Biochemist: The target is an FCD domain-containing protein from Streptosporangiaceae.

Target sequence: MLDLYRVRRVLEGAAVRRKPSEEALTVIKEAVAEARRAAAQDDWQRVGTANIRFHQTLVSLNESPRIDEAMRQLLAELRLVFHVMENPRAFHEPFIERNLTLIGLIESGRPEEAAAYLDDYLDHAERLLIHAYEPNR

Starting nanobody, numbered sequentially: QVQLVESGGGLVQAGGSLRLSCAASGFTISDSYAAWYRQAPGKEREWVAAITSYRLTTKYADSVKGRFTISRDNAKNTVYLQMNSLKPEDTAVYYCYVNPDKKYWGQGTQVTVSA

Structure prediction before any mutation:
Amino acid sequence: MLDLYRVRRVLEGAAVRRKPSEEALTVIKEAVAEARRAAAQDDWQRVGTANIRFHQTLVSLNESPRIDEAMRQLLAELRLVFHVMENPRAFHEPFIERNLTLIGLIESGRPEEAAAYLDDYLDHAERLLIHAYEPNR
Amino acid sequence: QVQLVESGGGLVQAGGSLRLSCAASGFTISDSYAAWYRQAPGKEREWVAAITSYRLTTKYADSVKGRFTISRDNAKNTVYLQMNSLKPEDTAVYYCYVNPDKKYWGQGTQVTVSA
């Protein structure tokens, strides 16, 4: 569990420092738009799928097929963990607006600010998952 | 009511030090990302430093690395910015920013560094 987020911090941290092409930015923004549409329909599994696509597309900014494959496998592990949790809304809803904020920081060309925001983003995501997974909550 | 109140600004000679404080009321900052921004006259607002909510990881703009230190005291519900080796280029209004989901901003505190 903790090591999975270590890998995310490394791969996603590098990605947010890169300047995306217009094409990449469009794909990333569409993932957030899909999450918002799904949330409006109370479809939290679809929100989860869109959030996973957001992170896969984000990591693709590193322009490495090997990194893309590693992230795909990691996100598949996360999807399985999310699937067995009882409350998918609790895991996905907080990140819809956070994904939009992160895009704005990347788009404005502020890489160190984007990286600092992402560090907190992943801290929050990890904490939510650990809290839900612990039997003594 | 939620408030962020900055203090500790002032006039200081180059090479000097100041410690800024950002006291929160109406909410608990220990669960929140906190950052300092600054804005010099005629310039865009610039991110300066941040501290995360869980791992307490700190990050700094290149222009302040090694000179500024962000910290937090959860018992006092307060975030700090220790500014050492101040330069005239550090002259700006400094703003505290907490909780990027709610986007709470302080009113700012003036820092003026004379040559």

All structures and binding outcomes here are computed predictions rather than measurements.

The first round makes Asp31Gln in the binder's CDR1 and Asp101Trp in its CDR3. What happens?

Structural biologist: Both aspartates form salt bridges, Asp31 with target Arg127 and Asp101 with target Arg98. Predicted affinity decreases sharply, and the model cannot place the variant reliably. Losing both charge pairs is a plausible cause, though the two effects cannot be separated. The starting design remains the template, the best design so far.

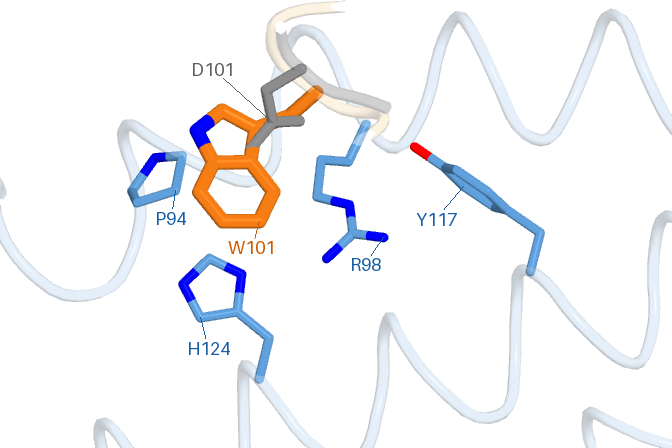
Asp101Trp is shown near target Arg98 and Tyr117, with the old side chain gray, the new one orange and target residues blue. Dashes in these pictures mark polar contacts in a single prediction; the text counts only contacts that most of the models share.

Biochemist: What about Arg55Gly, in CDR2?

Structural biologist: Arg55 forms salt bridges with target Asp123 and Glu126, although it also lies against the like-charged target Arg9. The substitution is predicted to be deleterious. No dependable binding mode emerges, perhaps because glycine has no side chain to offer those acids.

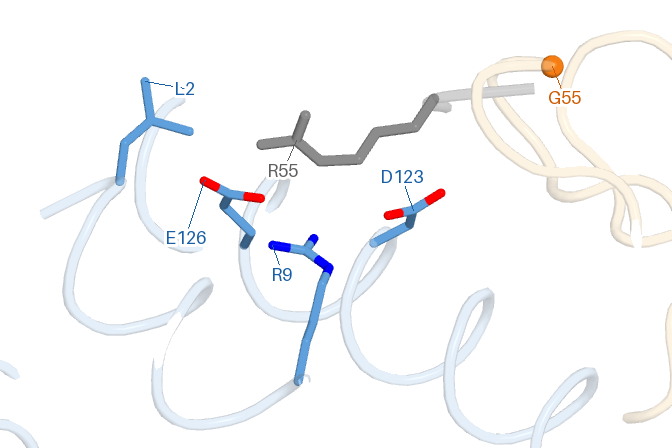
Arg55Gly is overlaid on the template's pose, near target Arg9, Asp123 and Glu126.

Biochemist: How does Tyr33Arg, in CDR1, fare together with Asp101Asn?

Structural biologist: Tyr33 rests against target Asp120, while Asp101 pairs with target Arg98. The calculation strongly disfavors the combination and leaves its position uncertain. An aromatic ring and a negative charge disappear together, and either loss could matter.

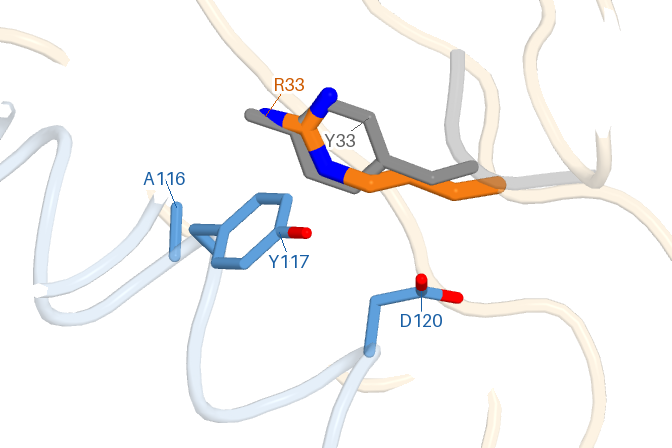
Tyr33Arg is shown with target Ala116, Tyr117 and Asp120.

Biochemist: And Asp31Tyr with Tyr54Arg?

Structural biologist: Asp31 pairs with target Arg127, and Tyr54, in CDR2, lies against target Asp123 and Arg127. This variant is less likely to bind, by the model, and has no well-defined complex. Removing an acid and adding a positive charge near Arg127 may be unfavorable, but neither substitution can be singled out.

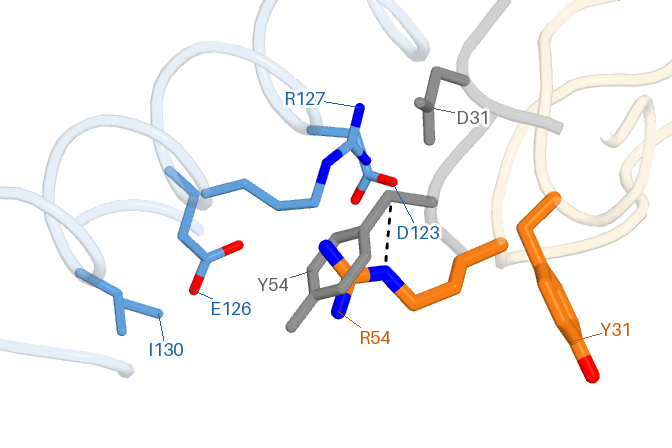
Tyr54Arg and Asp31Tyr are shown with target Asp123, Glu126 and Arg127.

Biochemist: What comes of Ala34Pro in CDR1 plus Asn99Asp in CDR3?

Structural biologist: Neither original residue touches the target consistently. The pair is predicted to be neutral and is not carried forward. Asp99 gains a hydrogen bond to target Tyr117, while binder Asp101 loses its salt bridge to target Arg98 and some CDR2 contacts shift. The gains and losses may cancel.

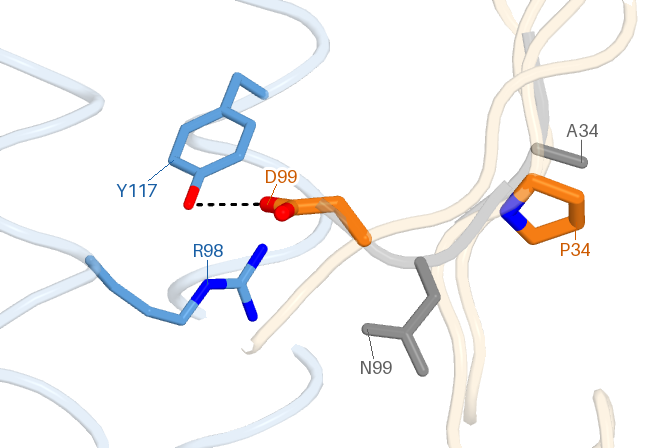
Asn99Asp and Ala34Pro are shown with target Arg98 and Tyr117.

Biochemist: What does Tyr33Val do alone?

Structural biologist: It replaces the ring lying on target Asp120, and is expected to reduce affinity greatly. The binder no longer docks convincingly. Valine's short, branched side chain probably cannot cover the surface that tyrosine does.

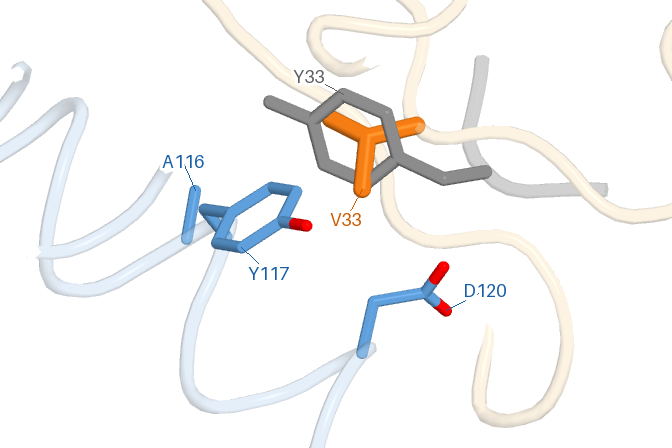
Tyr33Val is shown beside target Ala116, Tyr117 and Asp120.

Biochemist: And Thr52Leu, in CDR2?

Structural biologist: Thr52 touches target Asp119 and Asp120 and hydrogen-bonds to target Asp123. Predicted affinity increases, so this becomes the template. Leucine still touches Asp119 and Asp120 but gives up the hydrogen bond. The binder also loses the Asp31 salt bridge, along with Arg55's packing against target Arg9 and its backbone hydrogen bond to Asp123. Leucine may fit the helix surface better, but the contacts alone do not explain the gain.

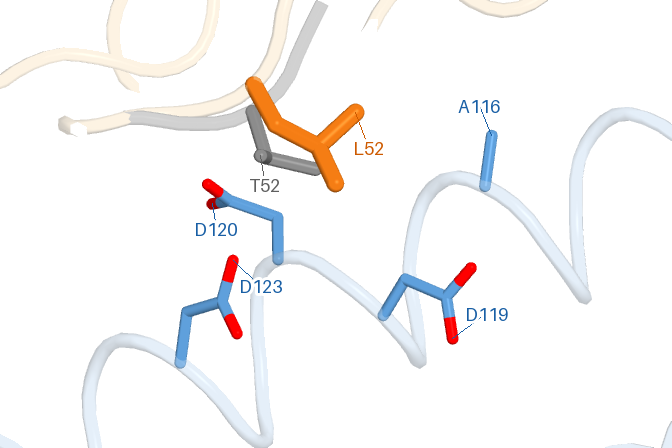
Thr52Leu is shown with target Asp119, Asp120 and Asp123.

Biochemist: With Leu52 in place, how does Asp101Phe do?

Structural biologist: Asp101 still forms its salt bridge with target Arg98. The substitution is predicted to be highly deleterious, with no trustworthy placement of the binder. Phenylalanine cannot supply the charge, which suggests that Arg98 needs an acidic partner nearby.

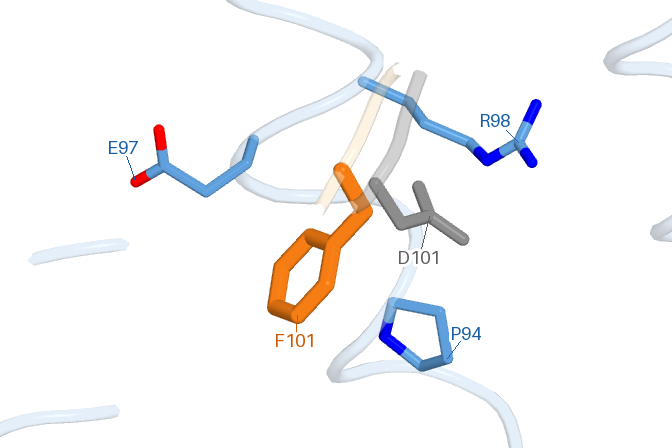
Asp101Phe is overlaid on the template's pose, near target Pro94, Glu97 and Arg98.

Biochemist: What about Tyr33Phe?

Structural biologist: That removes only the hydroxyl from the residue resting on target Asp120. It is strongly disfavored by the calculation, which settles on no clear complex. The hydroxyl may suit these polar surroundings, but Tyr33 shows no hydrogen bond to the target, so the size of the penalty is unexplained.

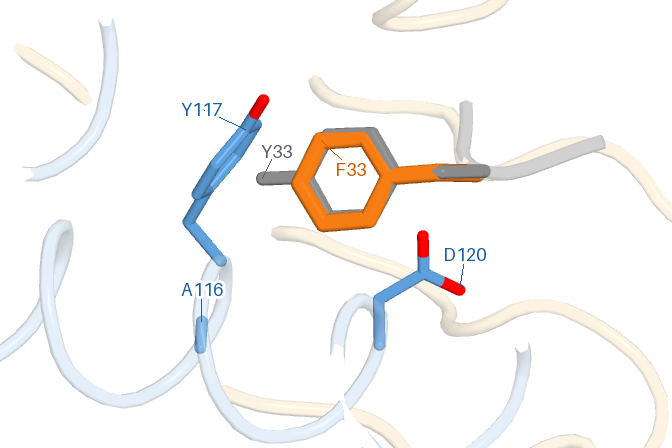
Tyr33Phe is shown with target Ala116, Tyr117 and Asp120.

Biochemist: What happens in the round with Asn99Glu?

Structural biologist: Asn99 has no consistent contact with the target. Predicted affinity increases greatly, and Glu99 joins Leu52 in the template. The glutamate forms a salt bridge with target Arg98, and both hydrogen-bonds to and leans on target Tyr117. Binder Tyr33 now also touches Tyr117, and binder Lys103 hydrogen-bonds to target Thr101. In exchange, binder Pro100 leaves Tyr117 and Asp101 loses its salt bridge. Glutamate's extra methylene probably lets it reach both partners, where Asp99 engages only Tyr117, although that variant also carries Ala34Pro.

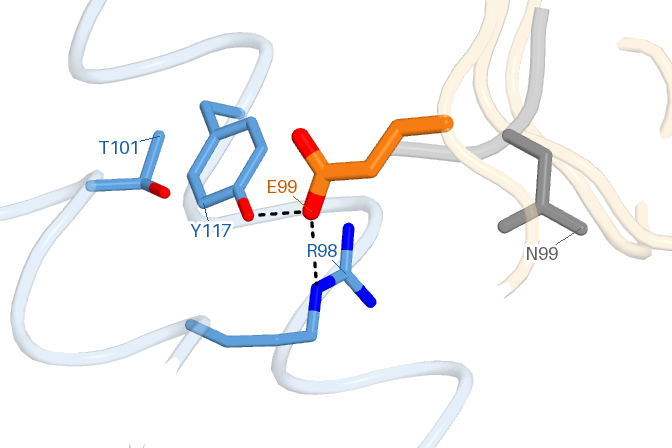
Asn99Glu is shown with target Arg98, Thr101 and Tyr117.

Biochemist: And Ser53Gly, in CDR2?

Structural biologist: Ser53 hydrogen-bonds to target Asp120 through both backbone and side chain. Predicted affinity is essentially unchanged, so the template keeps serine. Glycine retains the backbone bond, suggesting that the hydroxyl adds little.

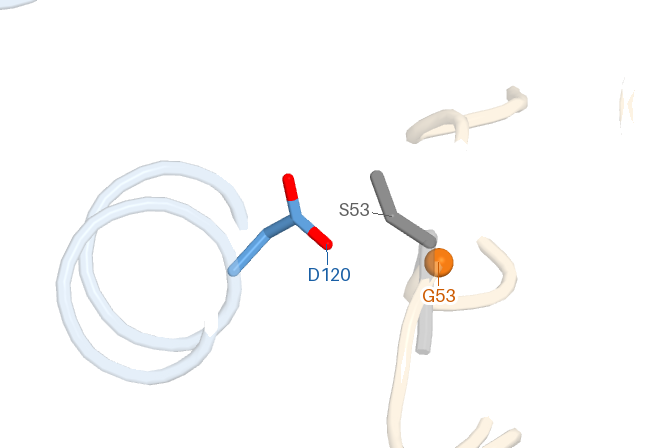
Ser53Gly is shown beside target Asp120.

Biochemist: How does Tyr33Asn fare?

Structural biologist: Tyr33 now lies against both target Tyr117 and Asp120. The variant is far less likely to bind, by the model, and its orientation is unresolved. A small polar group apparently cannot stand in for the ring. Given the valine and phenylalanine results, the position seems to need ring and hydroxyl together.

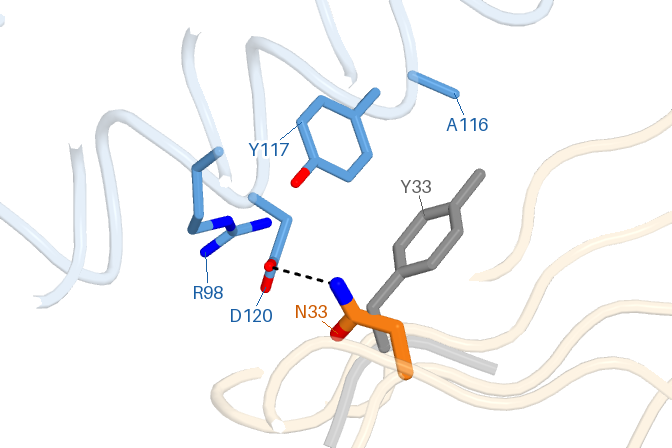
Tyr33Asn is shown with target Arg98, Ala116, Tyr117 and Asp120.

Biochemist: What about Tyr54Met?

Structural biologist: In this template, Tyr54 spreads across target Asp123, His124 and Arg127. The substitution is expected to reduce affinity. Methionine keeps Asp123 and Arg127 but misses His124, probably because a thin, flexible chain covers less of the helix than a flat ring.

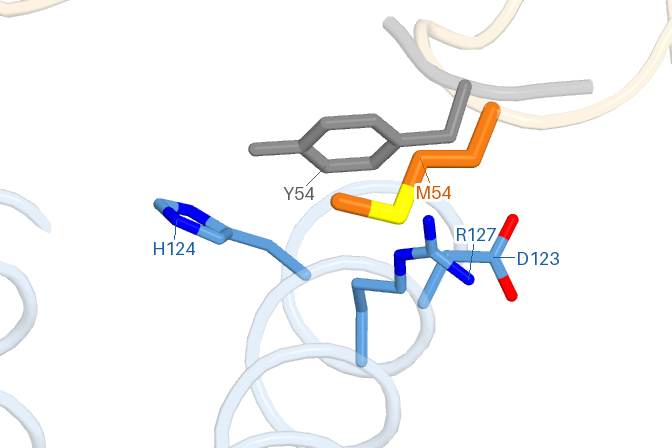
Tyr54Met is shown with target Asp123, His124 and Arg127.

Biochemist: And Leu52Val?

Structural biologist: Leu52 sits against target Asp119 and Asp120. Predicted affinity decreases steeply. Valine touches both and adds target Asp123, while the binder's framework residue Asp62 loses a backbone hydrogen bond to target Glu112. Valine, like threonine, is short and branches close to the backbone, which may seat the binder differently. Its local contacts do not account for so large a drop.

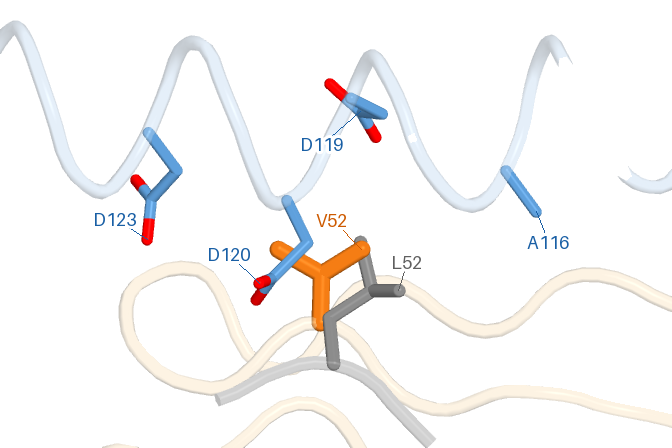
Leu52Val is shown with target Asp119, Asp120 and Asp123.

Biochemist: What does Ser53Ile do?

Structural biologist: Ser53 holds target Asp120 by its backbone and hydroxyl. The calculation heavily disfavors the substitution. Isoleucine keeps the backbone bond but puts hydrocarbon against Asp120, and target Thr101 switches its hydrogen bond from binder Lys103 to Glu99. Since glycine is tolerated, nonpolar bulk beside the carboxylate is a likelier cause than the missing hydroxyl.

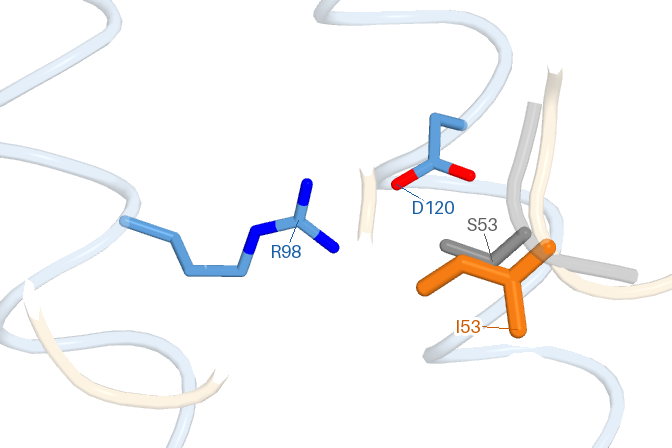
Ser53Ile is shown with target Arg98 and Asp120.

Biochemist: How about Ser53Gly together with Arg55Ser?

Structural biologist: Ser53 hydrogen-bonds to target Asp120, and Arg55 forms a salt bridge with target Asp123 while sitting near target Arg9. The pair is predicted to be beneficial and enters the template. Gly53 keeps the backbone bond, and Ser55 hydrogen-bonds to Asp123. Ser53Gly alone is neutral, which points to Arg55Ser, though it may depend on the glycine. Serine plausibly relieves repulsion from Arg9 while still offering Asp123 a side-chain partner, which glycine at 55 cannot do.

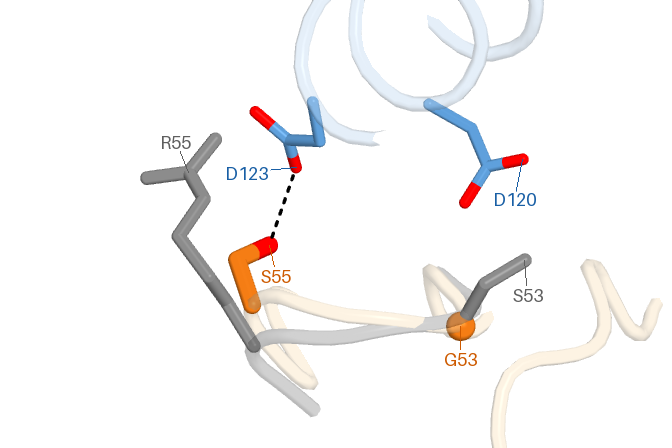
Arg55Ser and Ser53Gly are shown with target Asp120 and Asp123.

Biochemist: Which design comes out best overall?

Structural biologist: The one carrying Thr52Leu, Ser53Gly, Arg55Ser and Asn99Glu. Together they are expected to enhance affinity greatly over the start, and the interface is modelled with confidence.

Its sequence: QVQLVESGGGLVQAGGSLRLSCAASGFTISDSYAAWYRQAPGKEREWVAAILGYSLTTKYADSVKGRFTISRDNAKNTVYLQMNSLKPEDTAVYYCYVEPDKKYWGQGTQVTVSA

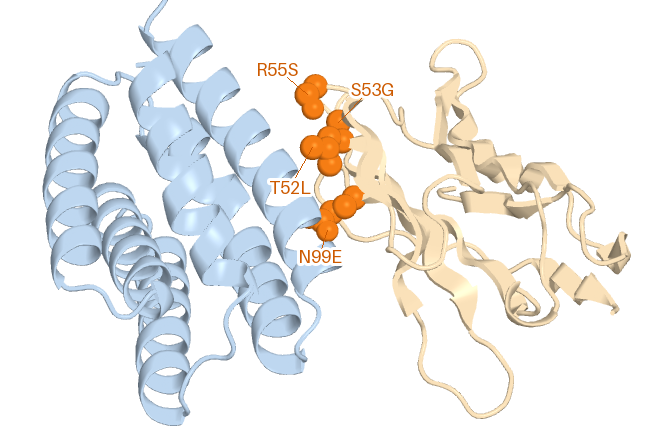
The whole final complex is shown with the target pale blue, the binder pale orange and the side chains that differ from the start as orange spheres.

Biochemist: So what does this target want from a binder?

Structural biologist: The predictions favor a binder that covers its largely acidic helical surface and brings an acid to target Arg98. Glutamate at binder position 99 does that best, while also engaging target Tyr117, and nearby binder Lys103 hydrogen-bonds to target Thr101. Tyrosine is preferred at binder position 33, over target Tyr117 and Asp120, and at 54, over target Asp123, His124 and Arg127.

Elsewhere in CDR2, the calculation favors leucine at 52, a very small residue at 53 whose backbone bonds to target Asp120, and a small, uncharged hydrogen-bond donor at 55 for target Asp123. Binder Tyr37, Trp47, Lys59 and Asp62 complete the modelled interface along target Glu112, Glu113, Ala116 and Asp119, though no round varies them.

The predictions argue against replacing either CDR tyrosine at 33 or 54, against valine at 52, nonpolar bulk at 53 or glycine at 55, and against leaving target Arg98 without a nearby acid.